# Designing a nanobody against an SRPBCC domain-containing protein

The target is an SRPBCC domain-containing protein from unclassified Halobacteriales.

Target sequence: MVALRLVGTPRRPRVTYISRRRRSAVTWHLRAETTVGASPSVVWSVLVDVESYPEWNPVLRVRGDLAEGERLWALLIDRDLPPTPFRPAVTRVDPGRELRWRTTFPLGTVTAEHSFRMEPAPEGTRFVQSEWFEGSLVDPVLRRLSGSVRRVFDRMNEAMAVRAPHLADADDTEG

Starting nanobody, numbered sequentially along the chain: EVQLVESGGGVVQPGGSLRLSCVASRIDVRDHNMAWYRQTPGNQRDWLATINIFGRTNYADSVKGRFTVSRDNAKNTVYLQMNSLRPEDTALYYCRDKNNGYWGQGTLVTVSS

Structure prediction before any mutation:
């Protein structure tokens, strides 16, 4: 088990890195969280409004129906990586609590399960992104790319923390 | 528990207009992403339009410029104004609460000369 401590005490998301190694598969768990100054129901509303992602989400575009068993079209955007299209299958929709999806990446030897979780907190919501990776090629790939993946989680988390509380300010815009 | 009741469907000539209504109960339409879908026989439901909790609207390319989604928070109602209707718009139209995945019963729109 390996834990990384990132520099800083500000409200930036913290990334927890856990590496487990097994004979037949390597499981990596990448986790990032932040506190969002809005209720879990508001955070959920922002998360599932995928058509509006271009307005606020710097790293992800999604098309499709967020219903269990449905496959989506998604595009991962990061300035340090080429744009990466993928087709996750929705595995869990628990309104106000968790959205999960699973992707098998090219080569068939990498599977990733992603979770967006909303946990109540005194200041609003603890918004947690987690991804579990399995497959024979996961370890060499993530040794090189885990930093970029963590940055993607952090950027989306920071954007959610800005977007979701803006609901009260949006009422002031009209009048 | 959530109920969505669509109305306003009917038969209209090509080029005509209709306004669909979706009255919600047990949710506040102001606080949920509300959407319209349509379905033709033998096909899956197609997304048409969403109005989100910020009041921002998004449309499928097939209806952009012809359809307008809106809501009246005092009446807890979501509308779909459909203009310049074409025979291919003939379908069963559904209202959906996208936060919870609930569907209304549907209202039939037939565009026929």
């Amino acid at each position: 088990m390996v834990a990384l401590r990132l520099v800083g005490t500000p409200r930036r998301p913290r990334v927890t890195y856990i590496s487990r190694r097994r004979r037949s598969a390597v499981t990596w768990h990448l986790r990032a969280e932040t506190t969002v100054g809005a209720s879990p129901s508001v955070v959920w509303s922002v998360l599932v409004d995928v058509e509006s992602y271009p307005e606020w989400n710097p790293v992800l575009r999604v098309r499709g129906d967020l219903a269990e068993g449905e496959r989506l079209w998604a595009l991962l955007i990061d300035r340090d990586l080429p744009p990466t299209p993928f087709r996750p299958a929705v595995t869990r929709v628990d309104p106000g609590r968790e959205l999960r999806w699973r992707t098998t990446f090219p080569l068939g030897t990498v599977t990733a399960e992603h979770s967006f979780r909303m946990e109540p907190a005194p200041e609003g919501t603890r918004f947690v992104q987690s991804e579990w990776f399995e497959g024979s090629l996961v370890d060499p790939v993530l040794r090189r790319l885990s930093g970029s993946v963590r940055r993607v989680f952090d950027r989306m988390n920071e954007a959610m923390a800005v977007r979701a509380p803006h609901l009260a300010d949006a009422d002031d815009t009209e009048g | 528990e959530v109920q969505l009741v669509e109305s306003g469907g009917g038969v209209v000539q090509p080029g005509g207009s209709l306004r669909l209504s979706c009255v919600a109960s047990r949710i506040d339409v102001r606080d949920h992403n509300m959407a319209w879908y349509r379905q033709t026989p033998g096909n899956q439901r197609d997304w048409l339009a969403t109005i989100n909790i910020f009041g921002r609207t998004n449309y499928a390319d097939s209806v952009k410029g012809r359809f307008t989604v809106s809501r009246d928070n005092a009446k807890n109602t979501v509308y779909l104004q459909m203009n310049s209707l074409r025979p291919e718009d003939t379908a069963l139209y559904y209202c959906r609460d996208k936060n919870n995945g609930y569907w209304g019963q549907g209202t039939l729109v037939t565009v026929s000369s």

All structures and changes in binding described here are computed predictions, with no measurement to confirm them.

## The three CDRs and the target surface around S45

The binder's H32, in CDR1, has no stable contact with the target. What does the substitution H32N do?

Result: It is predicted to be harmless but no real help, and the starting design remains the current lead. N32 makes no stable contact either, which probably explains the indifference.

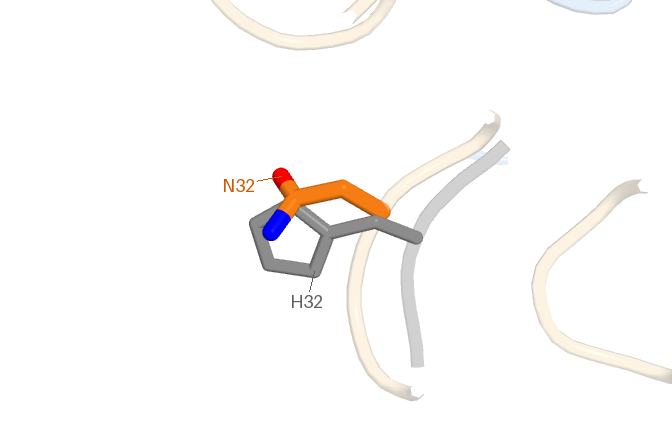
H32N, with no target residue near enough to draw; close-ups show the old side chain in gray, the new one in orange and target residues in blue. These views use one predicted model apiece and draw its polar contacts as dashes; some don't hold up in repeat predictions, and the text doesn't count them.

In CDR3, N99 packs against target W44 and S45, hydrogen-bonds to S45, and bonds to W44 through its backbone. How does N99T fare?

Result: This variant is predicted to be very harmful, and no reliable complex emerges. Threonine is also polar, but it is shorter and branches near the backbone, so it probably cannot reproduce the fit of asparagine's amide.

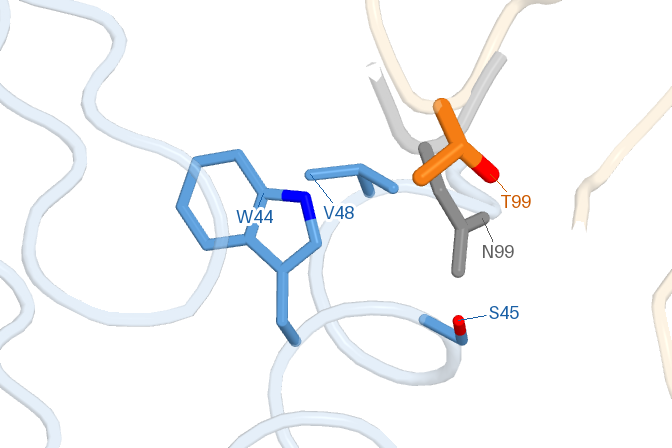
N99T beside target W44, S45 and V48.

I53, in CDR2, rests against target S45. What happens with the larger hydrophobic side chain of I53F?

Result: Binding is predicted to diminish sharply. The binder cannot be placed with confidence, perhaps because a rigid ring is too bulky for this space against the target helix.

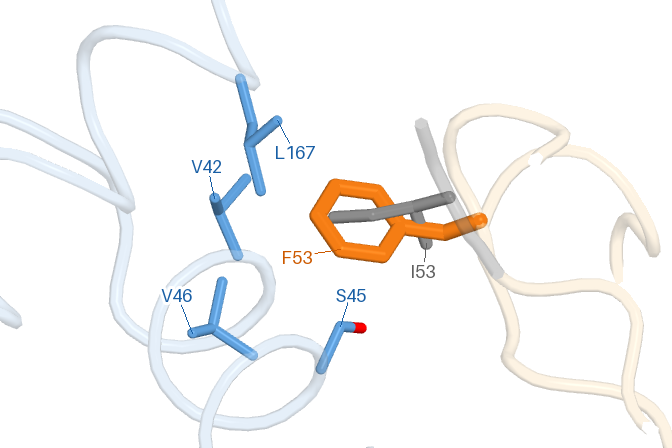
I53F with target V42, S45, V46 and L167.

The CDR1 residue N33 hydrogen-bonds to the backbone of target S45. What is the effect of N33R?

Result: The substitution is predicted to destabilize the complex severely, leaving its arrangement uncertain. A bond to the target's backbone demands a particular distance and angle, which the much longer arginine probably overshoots.

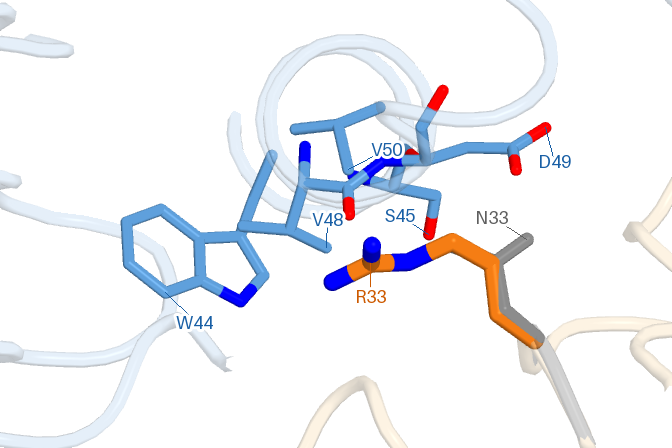
N33R, overlaid on the earlier design's pose, with target W44, S45, V48, D49 and V50.

## CDR2, CDR3 and the acidic residues D49, E51 and D65

R96, in CDR3, forms a salt bridge with D65 on a target loop. What follows from R96A?

Result: A large loss of binding is predicted, with no dependable binding geometry. Alanine has neither the charge nor the reach to pair with the aspartate, suggesting that this bridge anchors the binder.

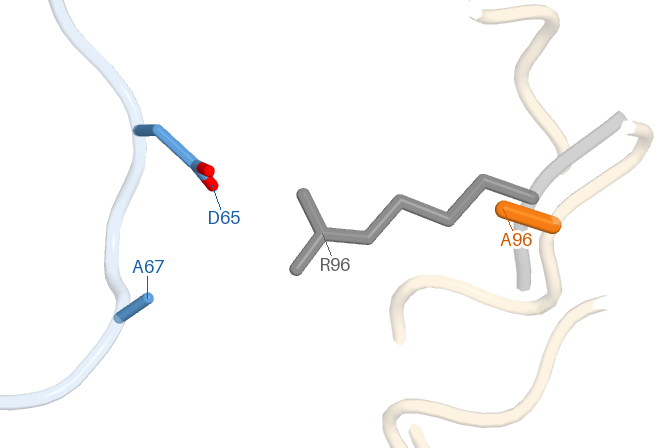
R96A near target D65 and A67.

N52, in CDR2, hydrogen-bonds to the target loop residue D49. How does another hydrogen-bonding side chain, introduced by N52H, compare?

Result: It is predicted to be very harmful, and the complex cannot be modelled reliably. Histidine's ring is bulkier than an amide and holds its donors in different places, so it may not meet D49 properly.

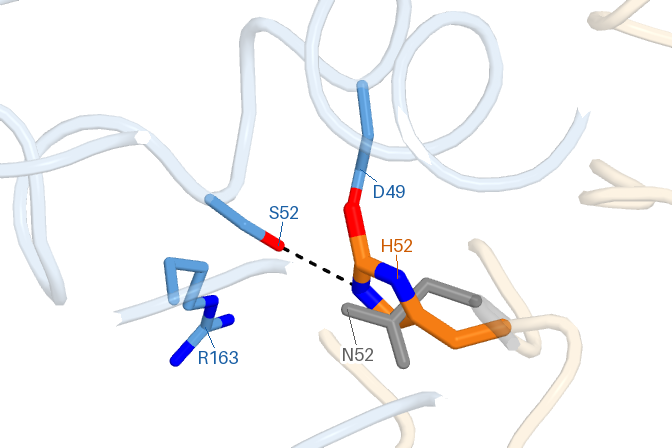
N52H among target D49, S52 and R163.

The current lead still has R96 paired with target D65. What does R96H do?

Result: This too is predicted to destabilize the complex greatly, and no convincing placement is found. Histidine is shorter than arginine and mostly uncharged at neutral pH, which likely makes it a poor partner for D65.

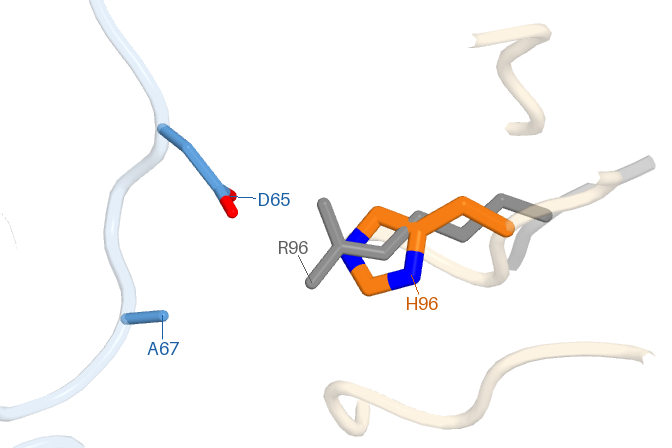
R96H with target D65 and A67.

K98, in CDR3, makes a salt bridge with E51 on a target helix. What comes of K98R, which keeps the positive charge?

Result: K98R is predicted to boost binding, and this variant becomes the current lead. R98 retains the bridge to E51. The contact partner is unchanged, but arginine's flat guanidinium group can offer a carboxylate two hydrogen bonds at once, which may account for the gain.

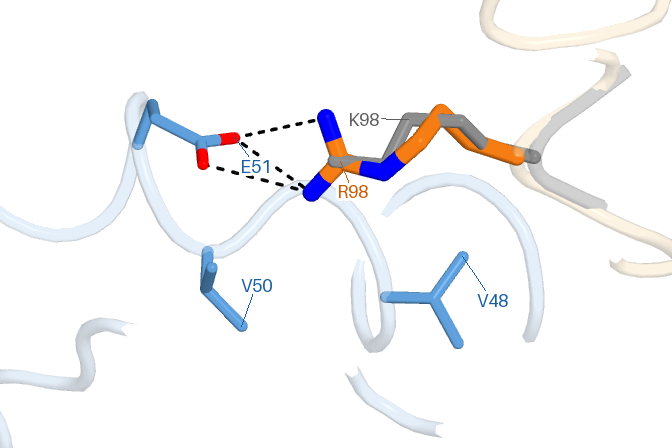
K98R beside target V48, V50 and E51.

## CDR2 along the target helices

In the current lead, I53 packs against both S45 and L167 of the target. How does I53V, which removes one carbon, fare?

Result: The substitution is predicted to diminish binding greatly. V53 still lies against S45 but loses L167. Together with the phenylalanine variant, this suggests a snug site where isoleucine is large enough to span the gap without crowding it.

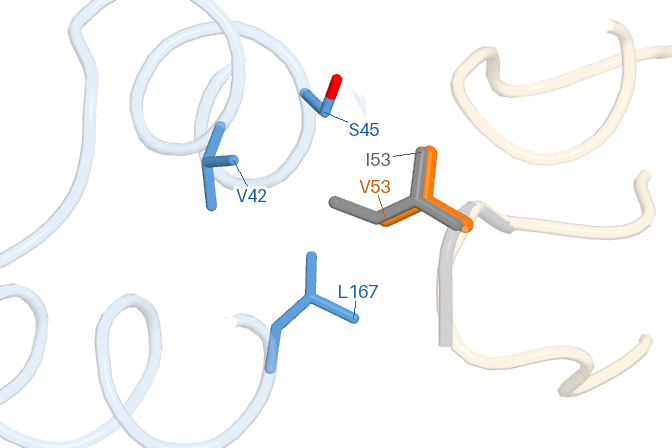
I53V with target V42, S45 and L167.

Its CDR2 neighbor F54 lies against target V46, R163 and L167. What is the effect of F54L?

Result: F54L is predicted to be harmful, so the current lead stands. Leucine keeps only the contact with L167. The smaller patch of buried surface may contribute, though that need not hold for every nonaromatic side chain.

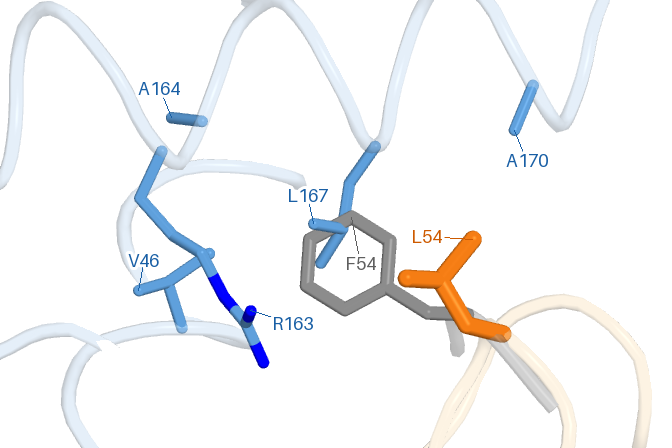
F54L among target V46, R163, A164, L167 and A170.

N58, also in CDR2, packs against target E51 and hydrogen-bonds to target S52. What happens with N58D, similar in shape but negatively charged?

Result: The complex is predicted to be strongly destabilized, and the binder's position becomes uncertain. Aspartate lacks the amide's hydrogen-bond donor and brings a negative charge near target E51 and E55, where repulsion is likely.

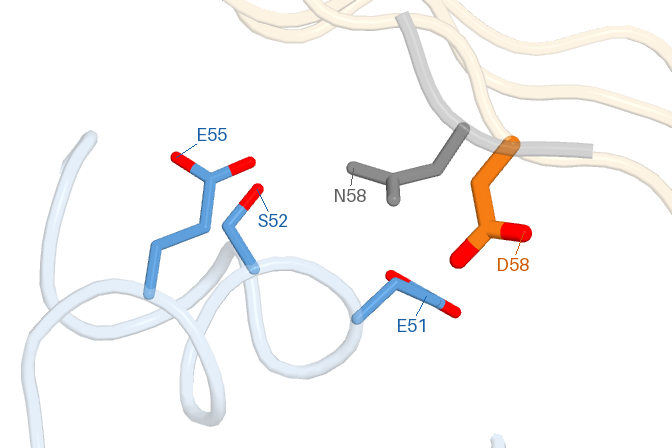
N58D facing target E51, S52 and E55.

F54 covers target V46, R163 and L167, while N99 packs against and bonds to target W44 and S45. What do F54Y and N99Y do together?

Result: The pair is predicted to be very harmful and yields no trustworthy complex. Neither substitution can be blamed alone. Since position 99 does not accept threonine, a bulky ring there is a plausible culprit, but the added hydroxyl at 54 could also matter.

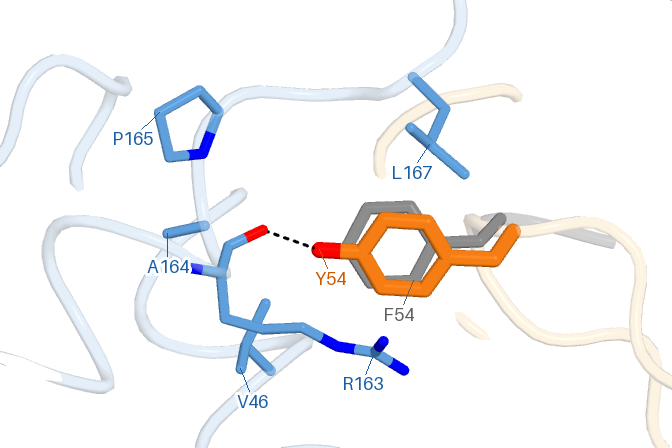
F54Y, from the double variant, with target V46, R163, A164, P165 and L167.

## CDR1 and the contacts with E51, E55 and D65

R30, in CDR1, has no persistent contact with the target. How does R30S fare?

Result: R30S is predicted to be helpful and is carried forward with K98R. S30 has no persistent contact either, and the binder's F54 loses its packing against target V46. The contacts do not explain the gain, which might come from a change in the shape of CDR1.

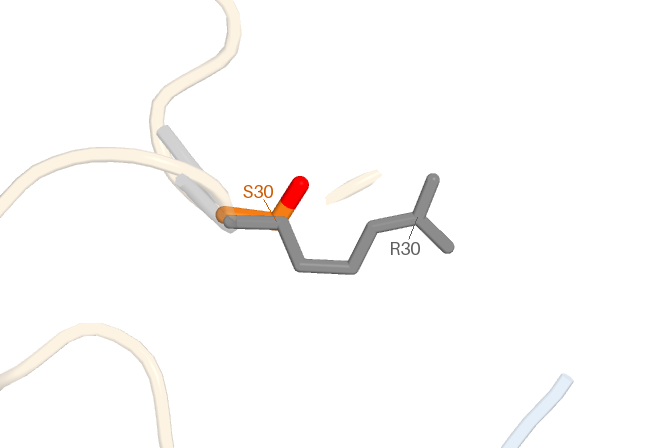
R30S, with no target residue close enough to show.

N58 rests on target E51 and bonds to target S52, and R98 forms a salt bridge with the same E51. What is the outcome of combining N58T with R98K?

Result: The combination is predicted to diminish binding and is not kept. T58 only grazes target E51, S52 and E55, while K98 preserves the salt bridge. The binder's F54 regains target V46 but loses target A168. Both substitutions may contribute, since one gives up a hydrogen bond and the other undoes an earlier improvement.

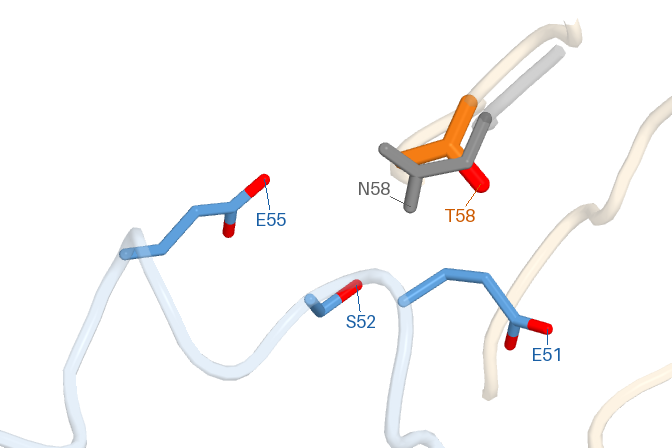
N58T, from the double variant, near target E51, S52 and E55.

R96 continues to form its salt bridge with target D65. What does a neutral amide, from R96N, do there?

Result: Binding is predicted to diminish steeply. N96 makes no lasting contact with the target. Alanine, histidine and asparagine all fall far short, so the position appears to need length and positive charge, with polarity alone insufficient.

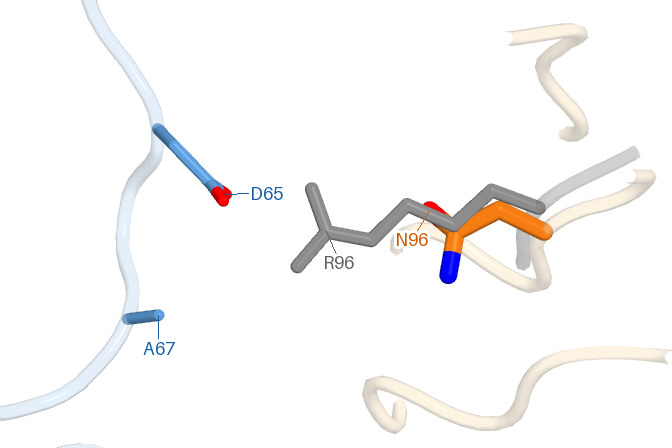
R96N near target D65 and A67.

In CDR1, D31 just brushes target S45, and H32 has no stable contact. What comes of D31K together with H32N?

Result: This variant is predicted to stabilize the complex and becomes the current lead. K31 still only brushes S45, N32 remains without a stable partner, and the binder's F54 trades target A168 for V46. H32N alone made little difference in the starting design, which hints at D31K, but that substitution is never tested alone. Replacing a negative charge with a positive one might suit this acidic site, although no new salt bridge appears.

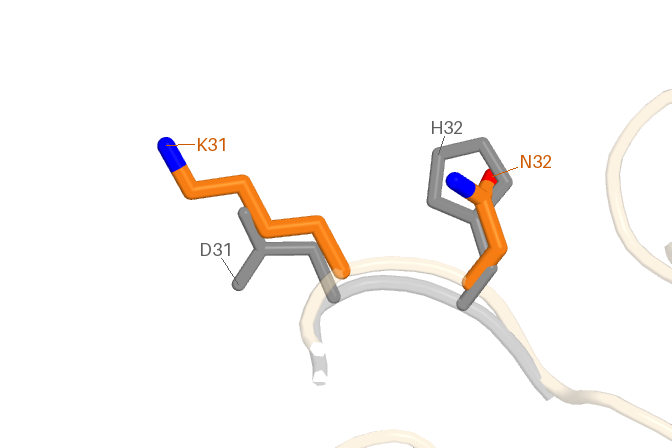
D31K and H32N, with no target residue within drawing range.

## CDR2 beside E55 and L167

R56, in CDR2, forms a salt bridge with target E55. What happens when R56G removes the side chain?

Result: R56G is predicted to boost binding and joins the current lead. G56 has no stable target contact, so the contacts offer no explanation. The bridge may be worth little once the cost of immobilizing a long side chain is paid, or glycine may let CDR2 adopt a more comfortable turn.

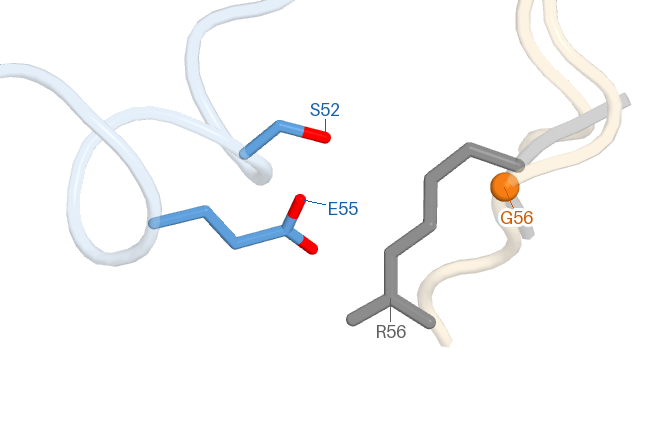
R56G near target S52 and E55.

F54 now packs against target V46, L167 and A168. How does F54I compare?

Result: The substitution is predicted to be harmless, with no clear gain, and the current lead keeps F54. I54 packs only against L167, while the binder's I53 gains target L167 and loses target V42. That shift may compensate for the missing ring. Leucine fared less well in an earlier lead, so either side-chain shape or the intervening substitutions could explain the difference.

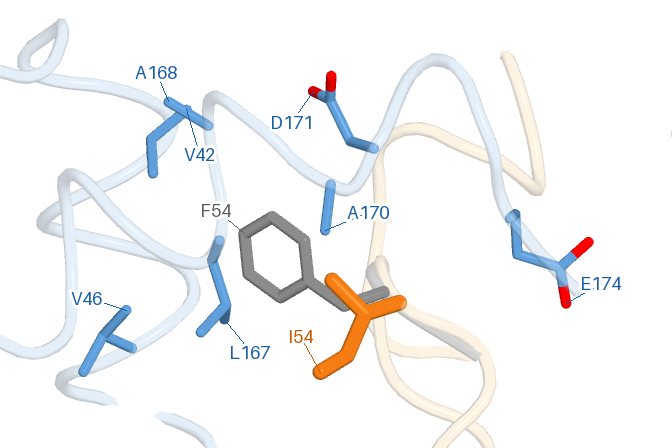
F54I with target V42, V46, L167, A168, A170, D171 and E174.

## What the target wants from a binder

The best design carries R30S, D31K, H32N, R56G and K98R. It is predicted to bind much better than the starting nanobody, and its interface is modelled with confidence.

Final sequence: EVQLVESGGGVVQPGGSLRLSCVASRIDVSKNNMAWYRQTPGNQRDWLATINIFGGTNYADSVKGRFTVSRDNAKNTVYLQMNSLRPEDTALYYCRDRNNGYWGQGTLVTVSS

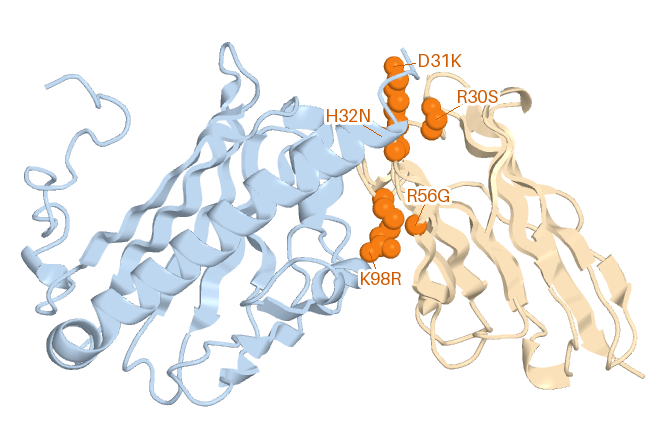
The whole final complex, with the target in pale blue, the binder in pale orange and side chains that differ from the start as orange spheres.

The predictions favor compact amides at four binder positions: N33 for the backbone of target S45, N52 for target D49, N58 for target E51 and S52, and N99 for target W44 and S45. Bulkier residues at 33 and 52, a negative charge at 58 and threonine at 99 are all strongly disfavored.

They also favor arginines at 96 and 98, paired with target D65 and E51. Shorter, neutral residues at 96 are very costly, while lysine at 98 keeps the bridge but does less well. The framework residue W47 also packs against target E51, though it is never varied.

For hydrophobic packing, the predictions favor isoleucine at 53, against target V42 and S45, over both valine and phenylalanine. Position 54, facing target L167, accepts phenylalanine or isoleucine, with leucine less favorable in the one setting tried.

Finally, they favor serine at 30, glycine at 56 and the K31 and N32 pair, none of which makes a firm target contact. Two of these remove an arginine, so adding positive charge is no general recipe for this acidic site. The salt bridges predicted to be worth keeping are those to target D65 and E51, whereas the one to E55 appears dispensable.